A loop tryptophan with cysteines for company was the most distinctive residue of this site on the MsrB domain of Helicobacter pylori peptide methionine sulfoxide reductase MsrA/MsrB. The binder was a 116-residue nanobody. All structures and binding effects here were inferred by computation, not measured.

Target sequence: DEVLKKKLTKLQYEVTQNKHTEKPFENEYYNKEEEGIYVDITTGEPLFSSADKYDSGCGWPSFSKPINKDVVKYEDDESLNRKRIEVLSRIGKAHLGHVFNDGPKELGGLRYCINSAALRFIPL

Starting nanobody: EVQLVESGGGLVQPGRSLTLSCAASGFISSLEYLGWYRQAPGKQRELVAAIAGGTIYYADSVKGRFTISRDNAKNSIYLQMNSLRPEDTALYYCAASDDTEGPYYWGQGTQVTVSS

In silico complex, binder last:
Amino acid sequence: DEVLKKKLTKLQYEVTQNKHTEKPFENEYYNKEEEGIYVDITTGEPLFSSADKYDSGCGWPSFSKPINKDVVKYEDDESLNRKRIEVLSRIGKAHLGHVFNDGPKELGGLRYCINSAALRFIPL
Amino acid sequence: EVQLVESGGGLVQPGRSLTLSCAASGFISSLEYLGWYRQAPGKQRELVAAIAGGTIYYADSVKGRFTISRDNAKNSIYLQMNSLRPEDTALYYCAASDDTEGPYYWGQGTQVTVSS
Repeated sequence: DEVLKKKLTKLQYEVTQNKHTEKPFENEYYNKEEEGIYVDITTGEPLFSSADKYDSGCGWPSFSKPINKDVVKYEDDESLNRKRIEVLSRIGKAHLGHVFNDGPKELGGLRYCINSAALRFIPL
Repeated sequence: EVQLVESGGGLVQPGRSLTLSCAASGFISSLEYLGWYRQAPGKQRELVAAIAGGTIYYADSVKGRFTISRDNAKNSIYLQMNSLRPEDTALYYCAASDDTEGPYYWGQGTQVTVSS
């Protein structure tokens, strides 16, 4: 925790450790189109690939699936008027965002809406 | 729990304007995401404009031509579409959510056709 506070910006820490949600459409990766991978900002674990990134209109980077199914974990989130499914990184247990079932059917029907502050982009 | 009904679509000539309206059955003042999407035949549905968490967003293809607005007193969301192009032809959907992570409630859509 003290290592993370030194390593991370305040926004990165608050998002990953305290489940804060960054501003829509005003975050680093929501419209990024460069080829590469997105890793857990806290551990460096690869989480998402640019190949699975798409424009969902949700204001944060959106992916149809994680780079491997095993790199993320899921928890129920009942903090709003409706239940959402929280997505956490496997190793770092960082809050990443949420997954929804309204994604493109041809890509599997899922929308991973992920905070940019939880990710670091590594170009090919 | 929130119902959305779009209106204002139709057939218009290129270069003309059209205003879409979306009436909500619930309080839009309690909603954190208000948006307009469109879907052309054979294409994925795409975000056109949104008001989310105090931020207003426009797709690059419509910046400077379209304006999203809200009227909390009338429980309504609007899309003003100016300088319409054939490429804007699509079924337009109003969408909303009680959080900023994208839409949850959807309308049935209103058709906009831009053709000479």

Numbering runs sequentially along each chain, without an antibody scheme. Each round made one change to the baseline, meaning the best design so far. The first baseline was the starting nanobody, which could not be placed reliably on the target.

## Round 1: Y to R at position 104

The first change was in CDR3, where Y104 had no dependable contacts to examine. At a quick pass, arginine seemed to hurt predicted binding, and it was dropped. The placement remained uncertain, so no structural explanation was available.

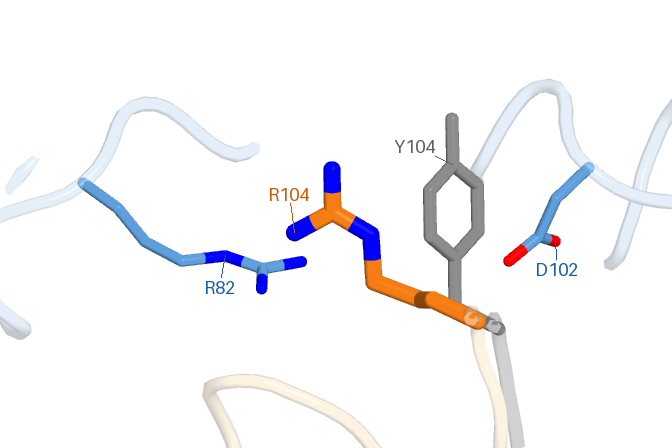
Y to R at position 104, with the old binder laid onto the new pose, the old side chain in gray, the new one in orange, and target R82 and D102 in blue. Throughout, dashed lines are the polar contacts of just the one model drawn; the text counts only contacts that most of the models share.

## Round 2: Y to R at position 33

Y33 in CDR1 likewise had no assignable partners. Relative to the baseline, arginine raised the predicted affinity and was carried forward. The nanobody now had a credible pose, although R33 lay near the target's R111. Like charges repel, so that proximity did not explain the gain.

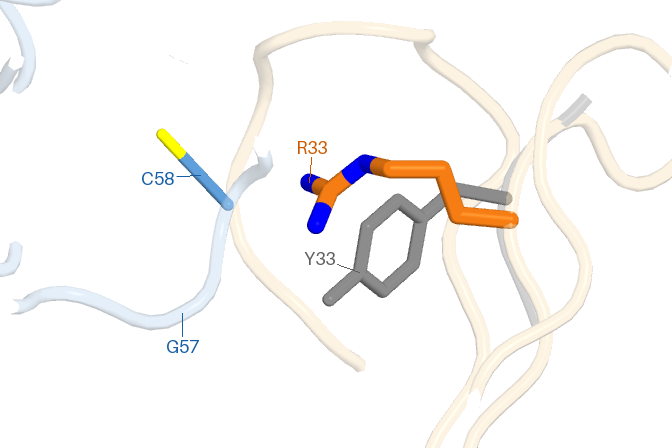
Y to R at position 33, with target G57 and C58.

## Round 3: A to L at position 52

A52 in CDR2 rested against the target's P24. With leucine, the computed affinity stayed about where it was, and alanine was retained. L52 also met P24. Binder R33 and Y37 gained contacts with target C58 and G57 respectively, while binder A50 and E101 lost packing on target F25 and C113, so the shifts may have cancelled out.

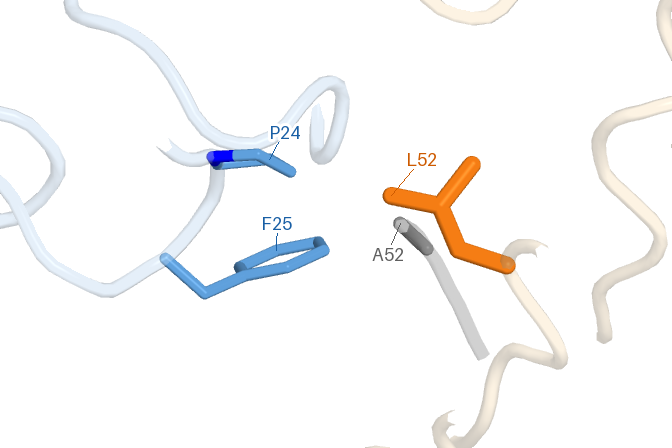
A to L at position 52, with target P24 and F25.

## Round 4: G to D at position 102

G102 in CDR3 grazed the target's F100 and R111. The aspartate variant was a weaker predicted binder than the baseline and was discarded. Its position on the target became uncertain, perhaps because the loop needed glycine's small size or backbone freedom.

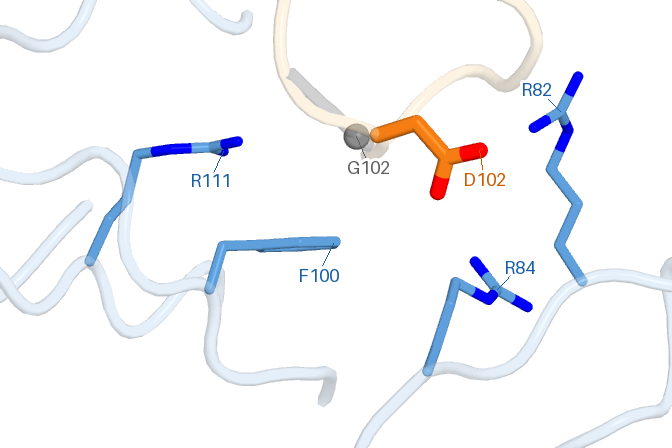
G to D at position 102, with target R82, R84, F100 and R111.

## Round 5: E to W at position 101

E101 in CDR3 nestled against the target's W60, F100 and C113. It also formed a salt bridge with target R84, a hydrogen bond to H98 and a backbone hydrogen bond to R111. Tryptophan seemed to hurt predicted binding severely and was rejected. No reliable complex emerged. A large neutral ring could not replace the salt bridge and may have crowded the pocket.

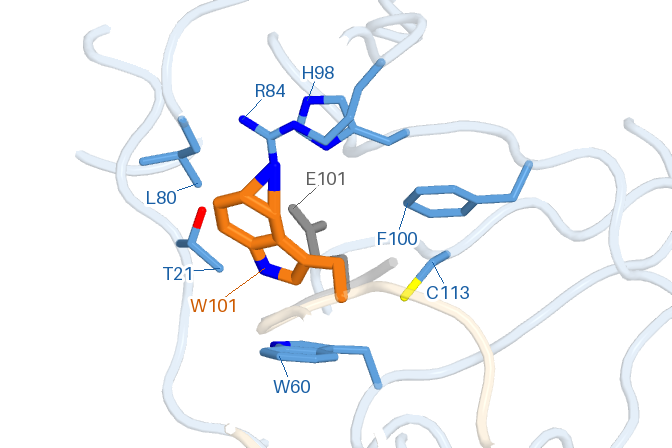
E to W at position 101, with target residues including W60, R84, H98 and F100.

## Round 6: E to S at position 101

Consider serine in place of the same glutamate, the partner of target R84 and H98. Modelled affinity was lowered sharply, so E101 stayed. Again the pose was unresolved. With both a small and a large replacement doing badly, crowding alone was an unlikely explanation, and glutamate's charge and reach probably mattered.

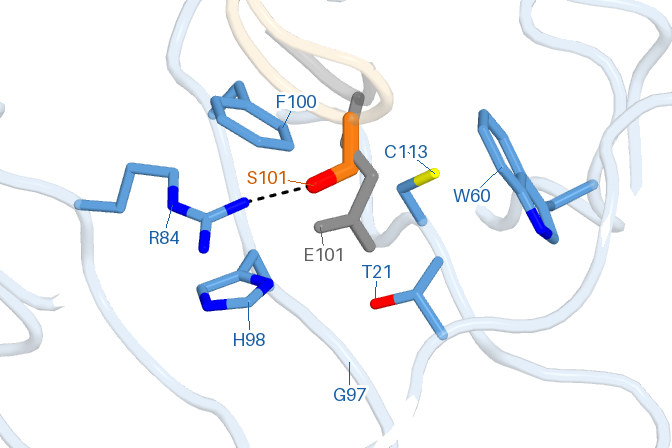
E to S at position 101, with target residues including W60, R84, H98 and C113.

## Round 7: P to V at position 103

P103 in CDR3 lay against the target's F100 and D102. With valine, the predicted affinity rose, and this became the baseline. V103 itself only brushed target R111, but binder R33 now hydrogen-bonded to the backbone of target G57 and C58 and packed against C58. Removing proline's constraint may have let the nanobody settle differently.

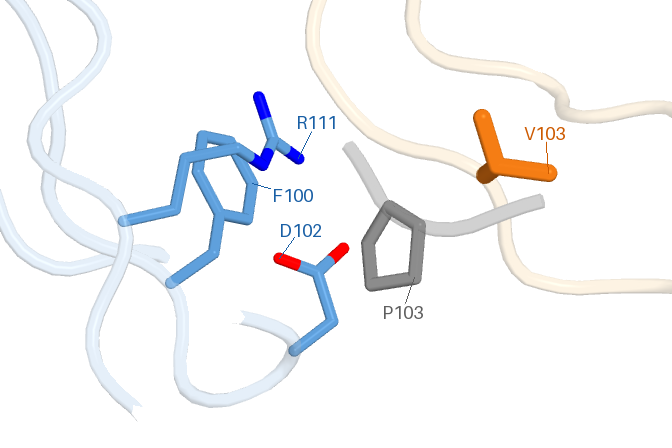
P to V at position 103, with target F100, D102 and R111.

## Round 8: R to A at position 33

R33 entered this round bonded to the backbone of target G57 and C58. The alanine variant was a far weaker predicted binder and was set aside. It had no trustworthy placement, plausibly because a methyl group could neither reach that backbone nor donate hydrogen bonds.

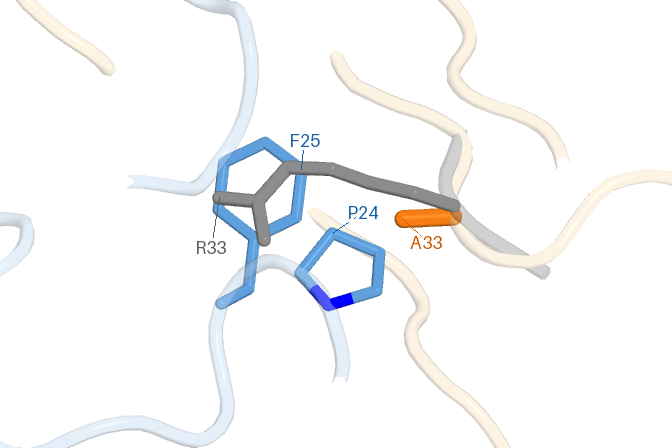
R to A at position 33, with the old binder laid onto the new pose beside target P24 and F25.

## Round 9: R to T at position 33

Threonine put a short polar side chain where arginine had met target G57 and C58. It seemed to hurt computed binding badly, and the baseline stood. The complex was again poorly defined. A hydroxyl can donate a hydrogen bond, but this one probably sat too close to the binder's own backbone to substitute.

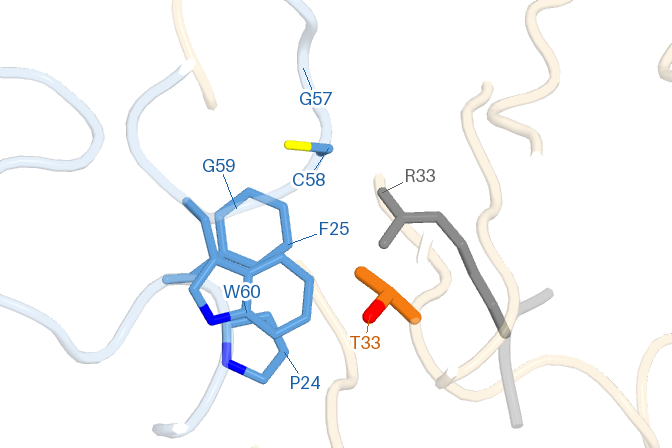
R to T at position 33, with target residues including G57, C58 and W60.

## Round 10: T to Y at position 100

T100 in CDR3 made only glancing contact with target C58 and W60. Relative to the baseline, tyrosine lowered the expected affinity and was not kept. Y100 packed against target P24 and W60, but binder A50 lost its packing on target F25. Accommodating the ring may have disturbed the fit elsewhere.

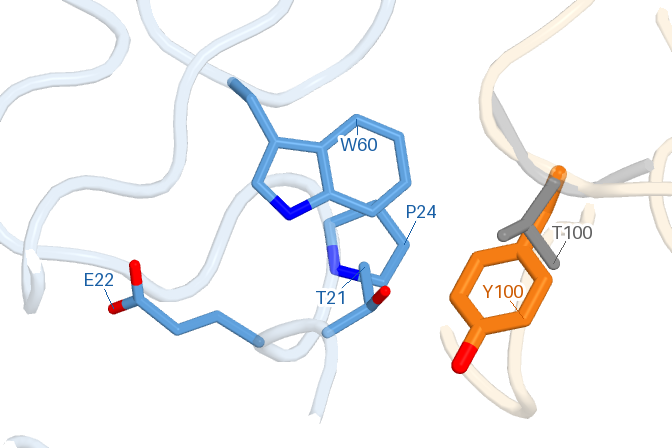
T to Y at position 100, with target T21, E22, P24 and W60.

## Round 11: Y to K at position 104

In this baseline, the binder's Y104 leaned on the target's R82. With lysine, the predicted affinity fell steeply, so tyrosine remained. The variant could not be positioned with confidence. An aromatic ring is a good partner for arginine, whereas lysine would likely have brought positive charges together.

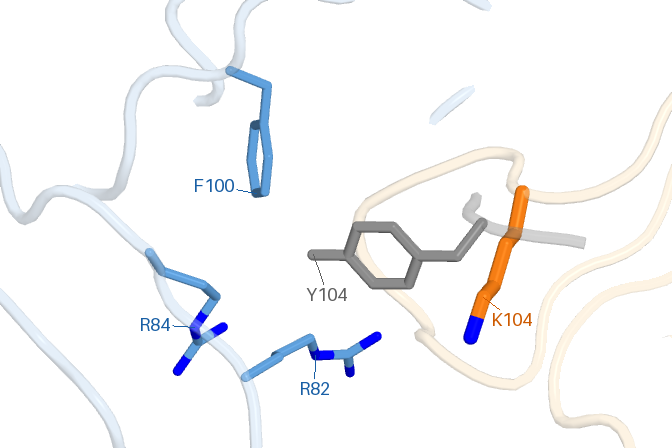
Y to K at position 104, with target R82, R84 and F100.

## Round 12: T to V at position 100

Valine offered a nonpolar match for the shape of T100, which skimmed target C58 and W60. The variant was essentially no different in predicted binding and was not adopted. V100 packed against W60, but binder R33 lost its hydrogen bond to target G57, and binder A50 its packing on target F25. That looked like an even trade.

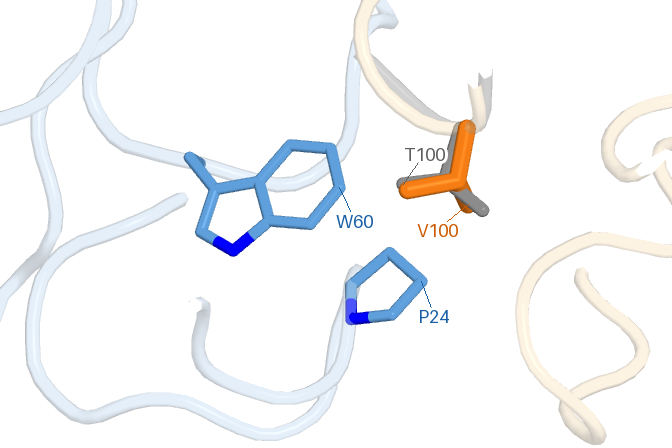
T to V at position 100, with target P24 and W60.

## Round 13: Y to R at position 104

The change from round 1 returned, now with Y104 resting on target R82. It seemed to hurt modelled binding greatly and was dropped. As with lysine, no dependable pose remained, which suggested the same problem of losing a ring and adding a cation beside R82. Neither variant separated those effects.

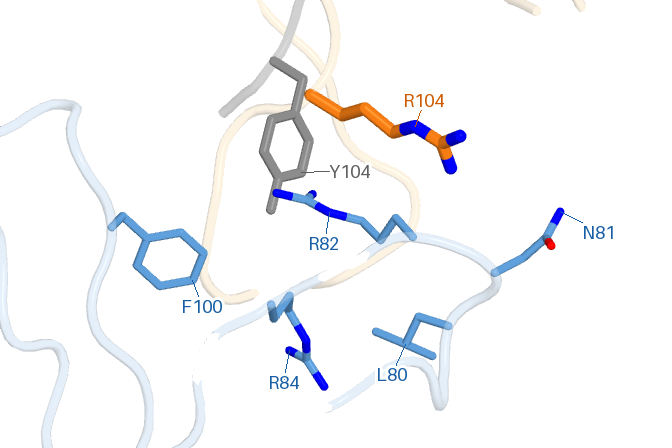
Y to R at position 104, with target residues including L80, R82 and R84.

## Round 14: G to K at position 53

Consider lysine at G53, a CDR2 residue just within reach of target P24. Predicted affinity was neither clearly raised nor lowered, and glycine stayed. K53 packed against P24 and hydrogen-bonded to the backbone of target T21, while binder A52 and E101 gained packing on target P24 and H98. The cost of ordering a flexible lysine may have offset these additions.

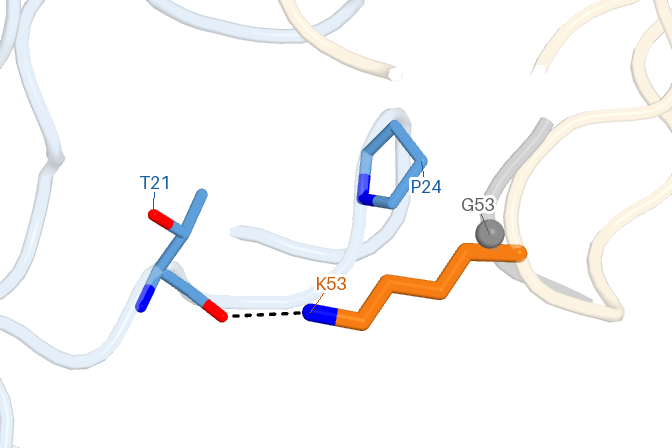
G to K at position 53, with target T21 and P24.

## Round 15: Y to T at position 57

The binder's Y57, in CDR2, sat against the target's F25. With threonine, the computed affinity fell a long way, and the change was rejected. The binding orientation became unclear. Threonine was probably too small to cover the phenylalanine as another ring had.

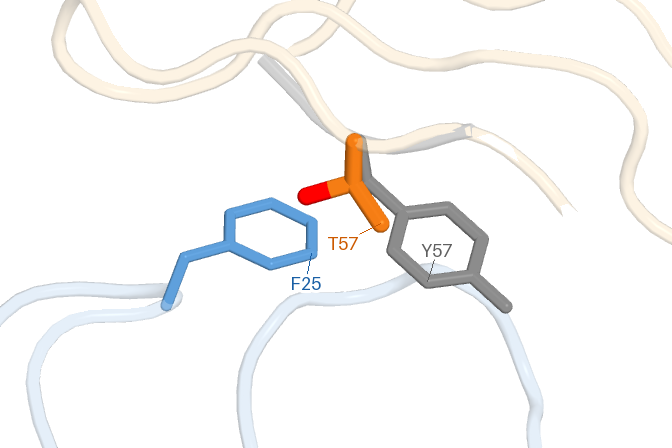
Y to T at position 57, with the old binder laid onto the new pose beside target F25.

## Round 16: R to Y at position 33

This change restored the starting tyrosine where R33 held the backbone of target G57 and C58. The variant was a much weaker predicted binder, and arginine was retained. Its pose was unreliable even with V103 present. Bulk alone apparently could not replace arginine's long reach and hydrogen-bond donors.

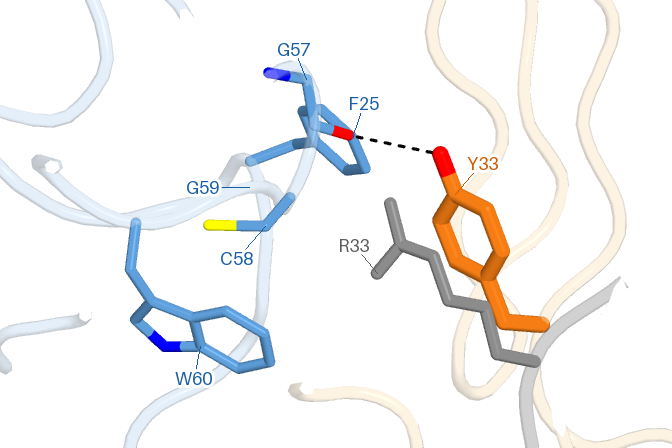
R to Y at position 33, with target residues including F25, G57, C58 and W60.

## Round 17: T to V at position 55

T55 in CDR2 rested on the target's E26. At a quick pass, valine seemed to help predicted binding, and it joined the baseline. V55 packed against target K23 and F25 as well as E26, and binder E101 gained packing on target H98. Swapping a hydroxyl for a methyl likely suited the F25 ring and the nonpolar stems of its charged neighbours.

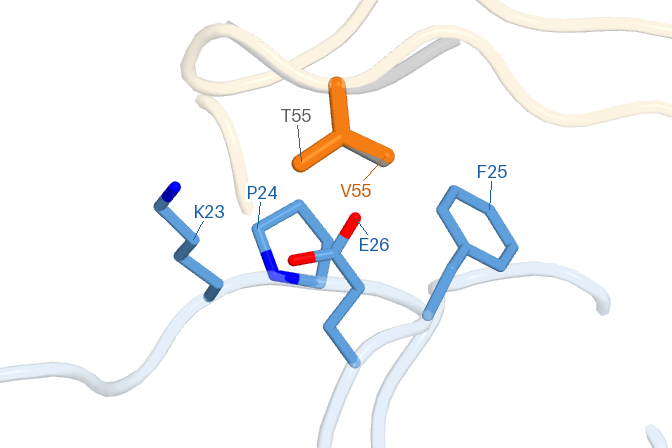
T to V at position 55, with target K23, P24, F25 and E26.

## Round 18: A to I at position 50

A50 in CDR2 lightly touched the target's F25. Relative to the baseline, isoleucine lowered the modelled affinity drastically and was discarded. No convincing placement was found. There may have been too little room for a branched side chain, however well its chemistry matched F25.

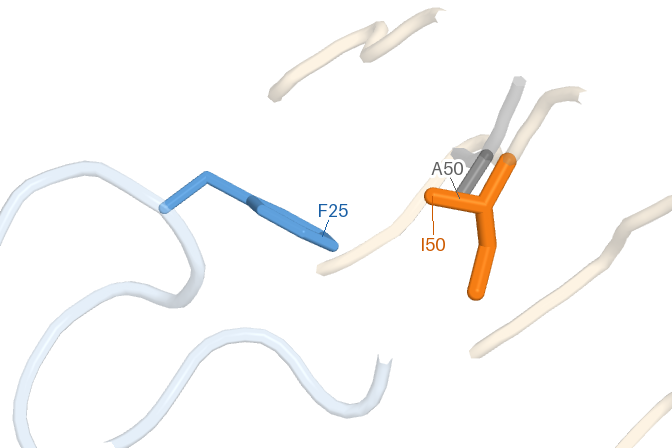
A to I at position 50, with target F25.

## Round 19: V to S at position 55

V55 lay across target K23, F25 and E26. With serine, the predicted affinity fell, so valine stayed. S55 hydrogen-bonded to E26, and the backbone of binder G53 to K23. However, binder R33 lost its bond to target G57, and binder L47 and D99 lost packing on target F25 and R84. The new polar contacts apparently did not repay those losses.

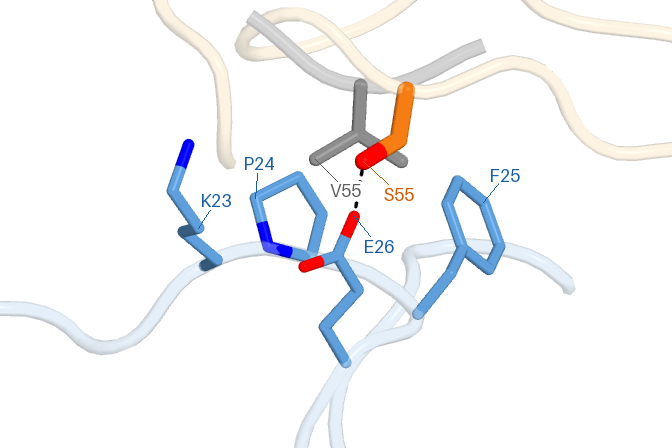
V to S at position 55, with target K23, P24, F25 and E26.

## The resulting design

The best design came from round 17 and carried Y to R at position 33, T to V at position 55 and P to V at position 103. It was predicted to bind far better than the start, with moderate confidence in the interface.

Final sequence: EVQLVESGGGLVQPGRSLTLSCAASGFISSLERLGWYRQAPGKQRELVAAIAGGVIYYADSVKGRFTISRDNAKNSIYLQMNSLRPEDTALYYCAASDDTEGVYYWGQGTQVTVSS

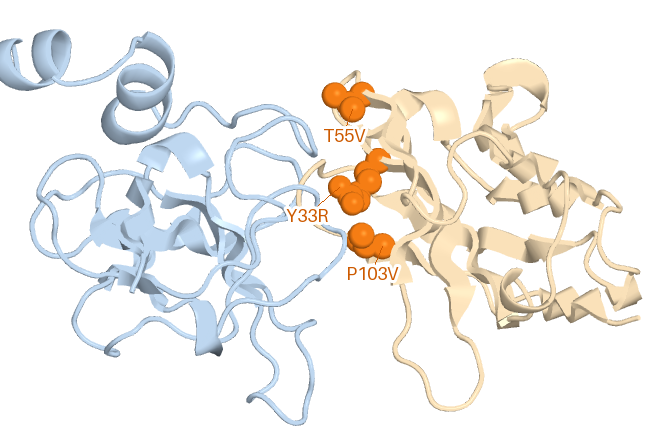
The final complex, with the target in pale blue, the binder in pale orange, and side chains that differ from the start as orange spheres.

## What this target wanted

The predictions favored glutamate at binder position 101, reaching among target T21, W60, H98, F100 and C113 and pairing with R84. They also favored arginine at 33 against the backbone of target G57 and C58. Every replacement tried for either residue was heavily penalized.

Around the target's arginines, the favored design offered acids and aromatics. Binder D98 and D99 formed salt bridges with target R82 and R84 respectively, while binder Y104 packed against R82 and Y105 hydrogen-bonded to it. Around target F25, it offered nonpolar surface from V55, Y57 and framework L47. Positions 47, 98, 99 and 105 were never varied, so their importance rested on modelled contacts alone. Valine was preferred to proline at 103, probably indirectly.

The predictions argued against positive charge at 104, aspartate at 102, a small side chain at 57, polar ones at 55, and bulky replacements at 50 or 100. Extra contacts at 53 and 100 brought no expected gain, so the favored approach was to preserve the E101 and R33 anchors and cover F25 without crowding it.